Engineer: Here are a YfhD family protein from Bacillales and an 83-residue minibinder designed against it.

Target: MAKQNQPNQFDRAKFVSKEEMIENTEENIREAEVSMEFAFPEELENLKDKNERRKHAIQRMKDEPLT

Starting design: SFVAFLRTLSPEERRFLMGIAERAAEKLGVPPSATRIMRRALLGEGSDARLFYRELSKYPKLRRIVVKHGRRGVAAMRAAAAQ

Predicted structure:
């Protein structure tokens, strides 16, 4: 039932849960971390700043009570 | 277009771009079979830019990294060679 590889139907047509929002944000962090290996020095600071904001957003989502 | 850009690359520039693709693919967990197809398409005899880009496009995160850093890195290589 819980297949991670269900092809795109649920991602495009349905709502995004808090767990999915966290997972998507974690994937964006990983993409930025990979990109940092190739980035110019000026881009590194911007990527680090974006990832710091993403980490804080994840923590806030985890700390929010369910309503 | 990125396919047109790929066709302009020297052999050294192709190896550089494929290096980005392989390193980024490893970190992103892209299957090695995909990078083997990409490598043969880009570095093989009679290189095939359309096949490379088609395979690359199956992996959107990898594509974004390769397109952005490939263009910028090759531009830097070309600028250094002009000095």
């Amino acid at each position: 039932m819980a297949k991670q590889n269900q092809p795109n139907q649920f991602d495009r047509a349905k709502f995004v849960s808090k767990e999915e929002m966290i997972e998507n944000t974690e994937e964006n962090i990983r993409e930025a971390e990979v990109s940092m290996e190739f980035a110019f020095p000026e881009e590194l600071e911007n990527l680090k700043d974006k990832n710091e904001r993403r980490k804080h957003a994840i923590q806030r989502m985890k700390d929010e009570p369910l309503t | 277009s990125f396919v047109a850009f790929l066709r302009t690359l020297s052999p050294e520039e192709r190896r550089f771009l494929m290096g980005i693709a392989e390193r980024a693919a490893e970190k992103l967990g892209v299957p090695p079979s995909a990078t083997r197809i990409m490598r043969r398409a880009l570095l093989g005899e009679g290189s095939d830019a359309r096949l490379f880009y088609r395979e690359l496009s199956k992996y959107p995160k990898l594509r974004r990294i390769v397109v952005k850093h490939g263009r910028r890195g090759v531009a830097a290589m070309r600028a250094a060679a002009a000095q």

How does the binder sit?

Analyst: Every structure and binding outcome here is computed, with nothing measured. The binder lays helices 2 and 5 against an acidic, mostly helical stretch of the target. On helix 2, I20, R23 and A24 gather around the target's F38, K27 and L28 cover its V34, and R23 and K27 form salt bridges with its E37.

On helix 5, I65 rests against the target's E31, V34 and F38, while H69 hydrogen-bonds to its S35 and the backbone of its F38. Binder K61 and R64 pair with target E27 and E31, respectively. Binder K68 and R72 both pair with target E43, and R72 also lies against F40 in a target loop.

Engineer: The first step is I20Y, on the binder's helix 2. What happens?

Analyst: It is predicted to destabilize the complex. Isoleucine sits against target F38, whereas the tyrosine variant cannot be placed reliably. The larger ring may not fit, but there are no dependable contacts to confirm that. The starting design remains the parent sequence, on which the next mutation is made.

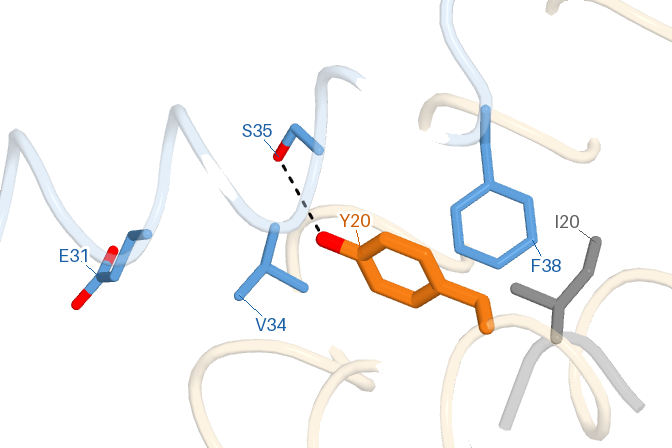
I20Y is shown with target E31, V34, S35 and F38, with the old side chain gray, the new one orange and target residues blue. Dashes in these pictures mark polar contacts in a single prediction; the discussion ignores those that don't recur across predictions.

Engineer: What about K27R, further along that helix?

Analyst: This mutation is predicted to stabilize the complex, and it joins the parent sequence. Arginine keeps the salt bridge to target E37, the contact with V34 and the backbone hydrogen bond to R30, although it comes near R30's positive charge. Packing against E37 passes from this position to binder R23, while binder R72 loses its packing against target E43. The benefit may come from a better arrangement around E37.

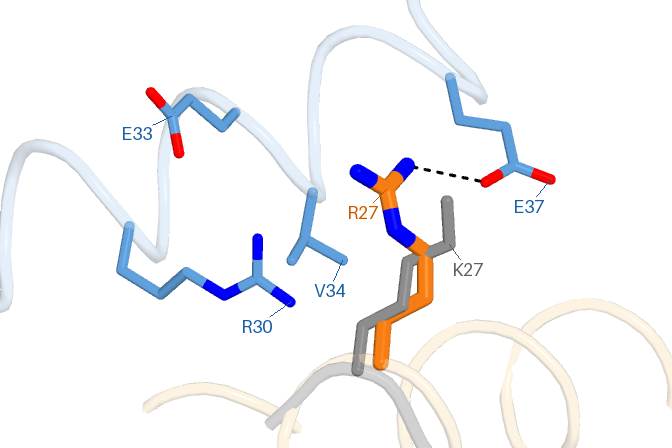
K27R is shown with target R30, E33, V34 and E37.

Engineer: How does I20L fare?

Analyst: It is predicted to destabilize the complex greatly, so I20 stays. In place of isoleucine's defined contact with target F38, there is no trustworthy binding arrangement. Leucine is the same size but branches differently, which suggests that shape matters here.

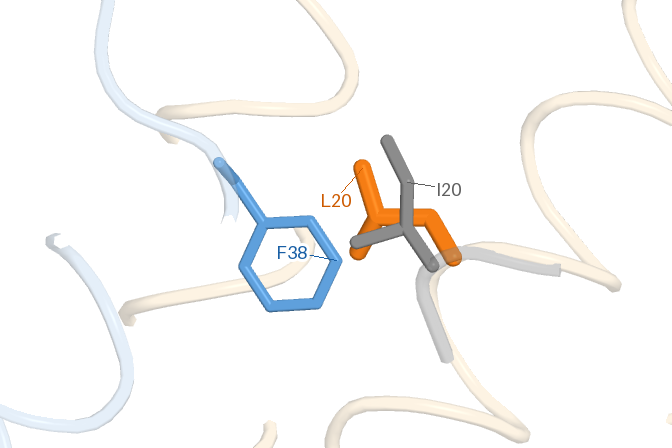
I20L is shown beside target F38.

Engineer: And R72P, on helix 5?

Analyst: A large stabilization of the complex is predicted, and the parent sequence becomes K27R/R72P. Arginine lay against target F40 and paired with E43, while proline only grazes F40. Binder H69 gains a hydrogen bond to the backbone of target S35. Proline restricts the backbone and often disrupts helices, so it may reseat this segment favorably, but the contacts alone do not explain so large a gain.

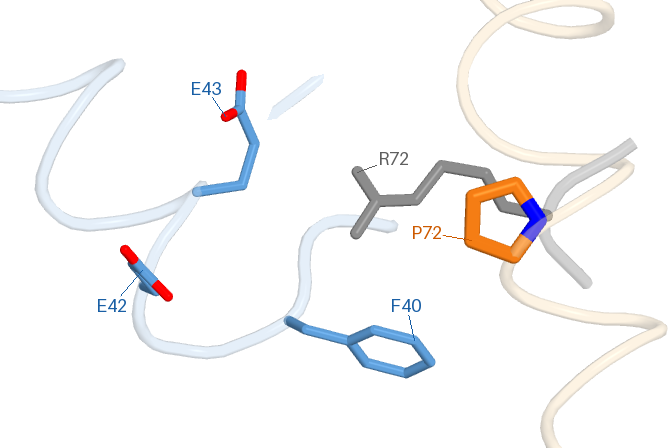
R72P is shown with target F40, E42 and E43.

Engineer: What does H69Y do on the same helix?

Analyst: It is predicted to destabilize the complex severely, and H69 is retained. Histidine hydrogen-bonds to both the side chain and backbone of target S35. Tyrosine touches S35, F38, A39 and E43, but its hydrogen bond goes to E43 instead. The longer side chain apparently carries its polar group past S35, and the new contacts do not compensate.

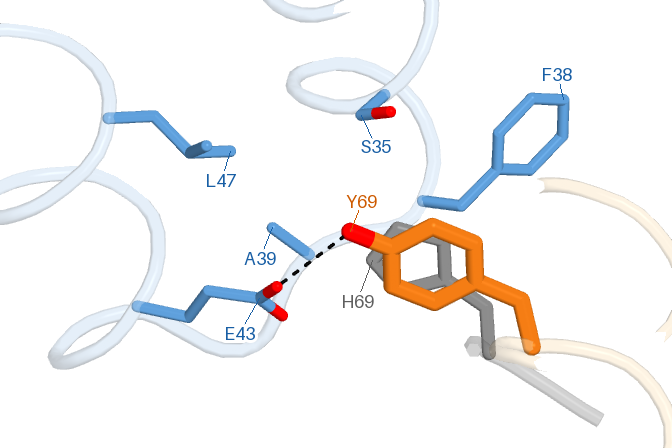
H69Y is shown among target S35, F38, A39, E43 and L47.

Engineer: The next step is K61R, also on helix 5.

Analyst: That is predicted to stabilize the complex. Lysine paired with target E27 and leaned on E31. Arginine lies against both, forms salt bridges with both and hydrogen-bonds to target N28. Its broad guanidinium group probably suits this cluster because it can engage several oxygens at once. The parent sequence now carries K27R/K61R/R72P.

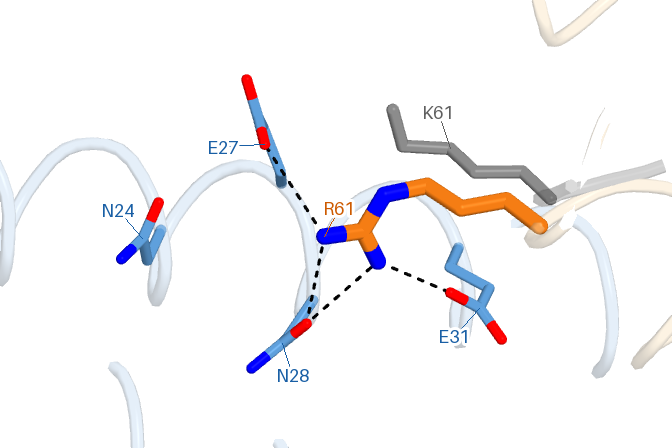
K61R is shown with target N24, E27, N28 and E31.

Engineer: What if R27K puts lysine back in this background?

Analyst: The reversal is predicted to destabilize the complex, so R27 stays. Lysine makes the same kinds of contact with target R30, V34 and E37, but binder R23 stops packing against E37. This mirrors the earlier step and supports the idea that arginine helps partly through its neighbor.

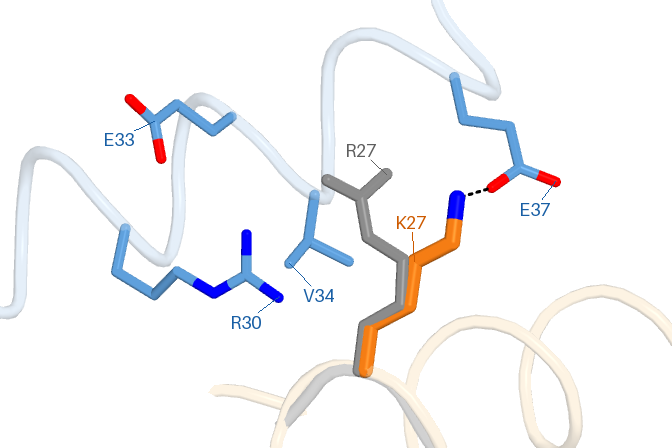
R27K is shown beside target R30, E33, V34 and E37.

Engineer: How about R27W?

Analyst: Tryptophan is predicted to destabilize the complex strongly and is not kept. It still touches target V34, but the salt bridge to E37 and the backbone hydrogen bond to R30 disappear. Binder I65 also loses contact with target S35. A broad ring seems a poor substitute for a charge that reaches E37.

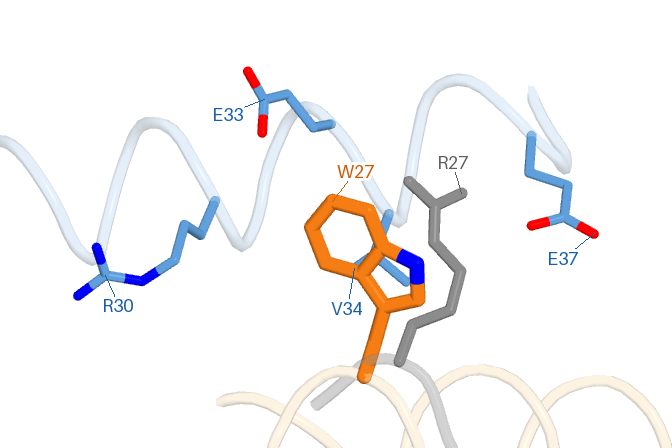
R27W is shown with target R30, E33, V34 and E37.

Engineer: And a smaller, polar ring, with R27H?

Analyst: The prediction is again a large destabilization, leaving the parent sequence unchanged. Histidine retains only the contact with target V34. Elsewhere, binder A24 comes away from target F38, and binder I65 from target S35. Being shorter than arginine and mostly neutral, histidine probably lacks both the reach and the charge for E37.

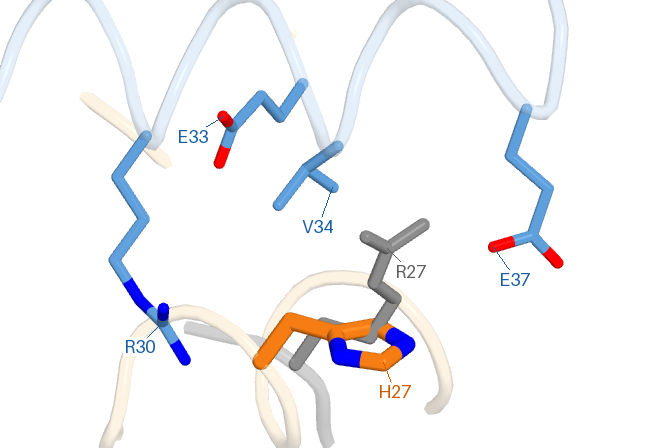
R27H is shown near target R30, E33, V34 and E37.

Engineer: What comes of I20F?

Analyst: It is predicted to destabilize the complex greatly, so it is set aside. Phenylalanine meets target F38 as isoleucine does, but helix 5 suffers. Binder I65 loses target S35 and F38, and binder H69 loses its hydrogen bond to the S35 backbone. The ring may keep its own contact at the cost of displacing the other helix.

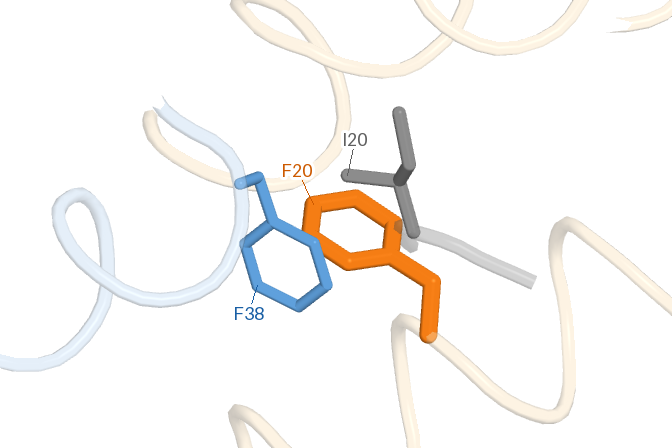
I20F is shown next to target F38.

Engineer: What is the effect of L28G, on helix 2?

Analyst: A sharp destabilization of the complex is predicted, and L28 remains. Leucine covers target V34, whereas glycine makes no lasting contact. Binder A24, R61 and I65 also lose packing against target F38, E31 and S35, respectively. A new salt bridge from binder R27 to target E33 does not make up for this. Glycine likely leaves a hydrophobic gap and may loosen the helix too.

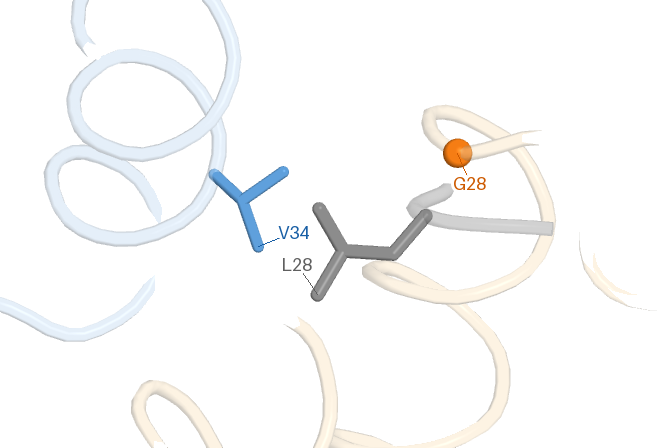
L28G is shown with target V34.

Engineer: How does R23K compare with the parent sequence?

Analyst: It is predicted to destabilize the complex and is not carried forward. Lysine stays against target F38 but gives up arginine's packing and salt bridge with E37. Binder A24 loses target F38 as well, and binder I65 loses target S35. Positive charge alone seems insufficient, perhaps because spanning E37 and F38 takes arginine's length.

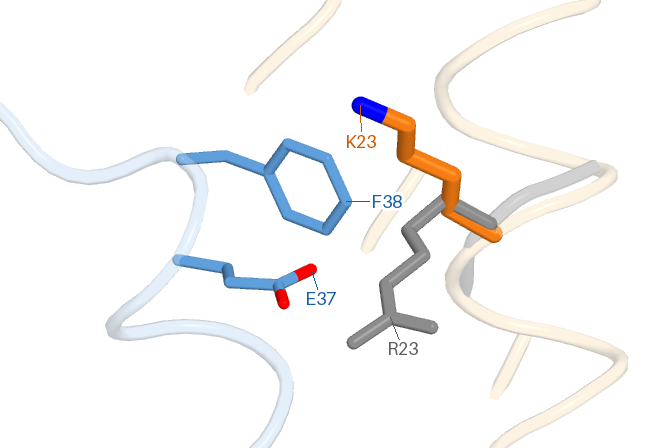
R23K is shown with target E37 and F38.

Engineer: What about R27F?

Analyst: Phenylalanine is predicted to destabilize the complex heavily, so arginine stays. The ring lies against target R30, E33 and V34, without the E37 salt bridge or the backbone hydrogen bond to R30. Binder A24 loses target F38, and binder H69 loses its bond to the target's S35 backbone. The added surface contact apparently cannot replace those interactions.

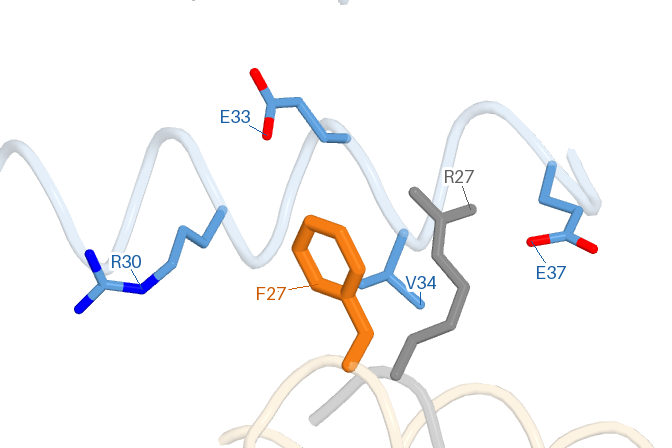
R27F is shown among target R30, E33, V34 and E37.

Engineer: On helix 5, what does R64N do?

Analyst: It is predicted to leave the stability of the complex about the same. The salt bridge with target E31 gives way to a hydrogen bond and packing against that same residue. This looks like an even trade, suggesting that the charge is dispensable here. The parent sequence keeps R64.

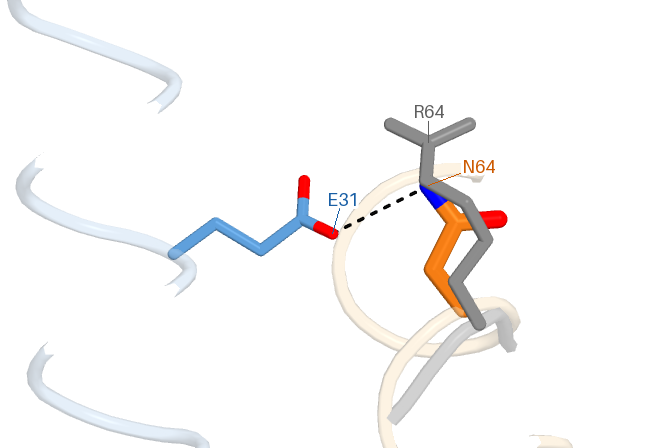
R64N is shown beside target E31.

Engineer: And I65Y, next door?

Analyst: That mutation is predicted to destabilize the complex severely and is dropped. Isoleucine nestles among target E31, V34, S35 and F38, in the middle of the interface. The tyrosine variant has no reliable placement, so crowding by the ring is only a plausible explanation.

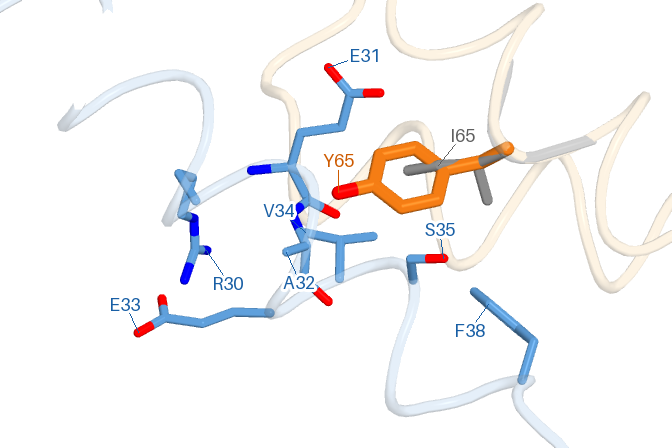
The I65Y variant is laid onto the earlier design's pose, with target residues including E31, V34, S35 and F38.

Engineer: How does I20L fare now that the parent sequence includes K61R/R72P?

Analyst: It is predicted to destabilize the complex, though by a smaller margin than before. This time leucine settles against target F38 just as isoleucine does, so the contacts do not explain the loss. A subtler mismatch in shape is possible, and I20 is kept.

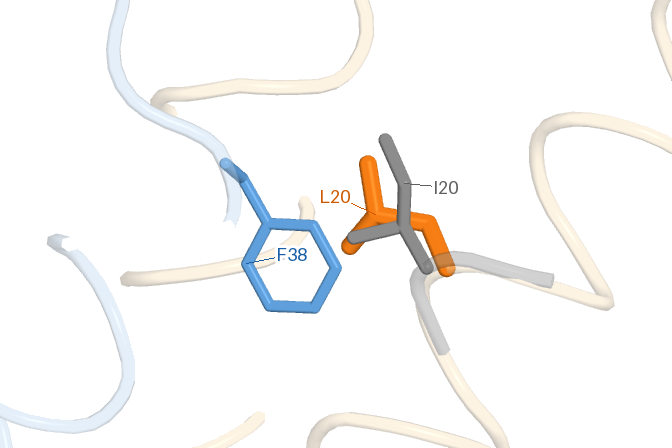
I20L is shown with target F38.

Engineer: What happens with R27I?

Analyst: A large destabilization of the complex is predicted, so R27 remains. Isoleucine preserves the contact with target V34 but loses the links to E37 and R30. Binder A24 leaves target F38, and binder H69 loses its bond to the target's S35 backbone. As with the rings, covering V34 without pairing with E37 appears inadequate.

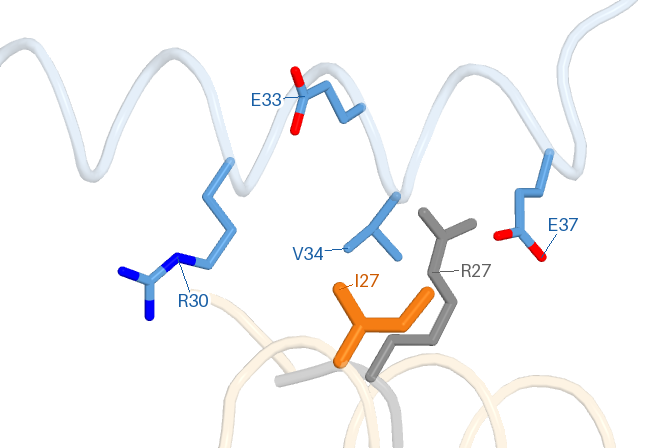
R27I is shown with target R30, E33, V34 and E37.

Engineer: And E12A, near the start of helix 2?

Analyst: The predicted stability of the complex is essentially unchanged. Neither glutamate nor alanine makes a persistent contact with the target, which probably explains the indifference. The parent sequence keeps E12.

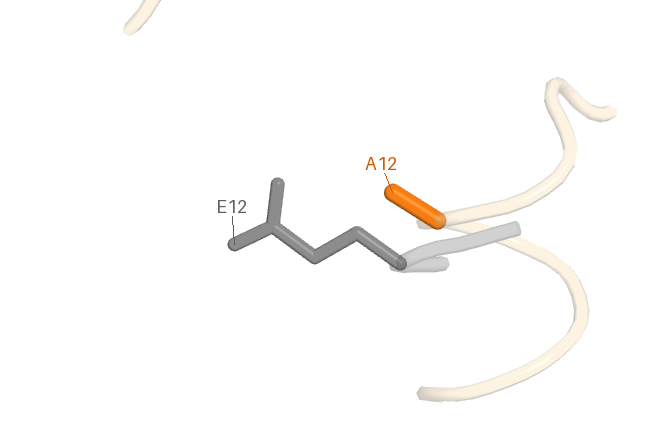
E12A is shown with no target residue close enough to be drawn.

Engineer: Which design comes out best overall?

Analyst: The one carrying K27R/K61R/R72P. It is predicted to form a far more stable complex than the starting design, with a confidently modelled interface in which binder P72 and A76 both rest against target F40.

Final design: SFVAFLRTLSPEERRFLMGIAERAAERLGVPPSATRIMRRALLGEGSDARLFYRELSKYPRLRRIVVKHGRPGVAAMRAAAAQ

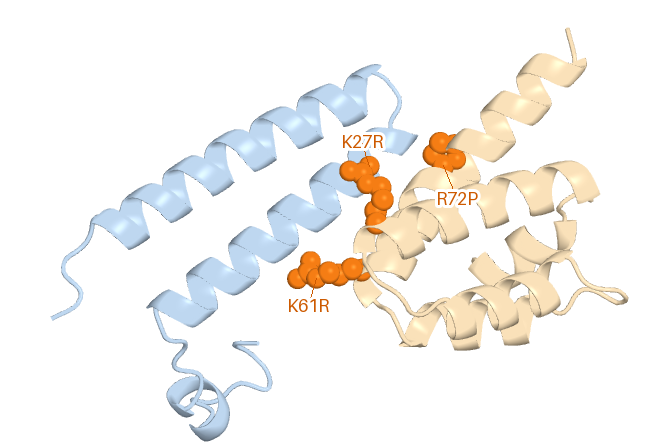
The whole final complex is shown with the target pale blue, the binder pale orange and the side chains that differ from the start as orange spheres.

Engineer: So what does this target want from a binder?

Analyst: The predictions favor closely fitted aliphatic side chains over the target's V34 and F38: isoleucine at binder positions 20 and 65, and leucine at 28. Around that center, they favor arginine at binder positions 23 and 27 for target E37, and at 61 for target E27, N28 and E31. Lysine does less well at each. Histidine at binder position 69 suits target S35, and proline is preferred to arginine at 72, beside the target's F40 loop, for reasons that remain uncertain. The binder tolerates asparagine at 64 and alanine at 12.

The predictions argue against aromatic rings or even leucine at binder position 20, tyrosine at 65 or 69, glycine at 28, and uncharged replacements at 27 that give up the salt bridge to target E37.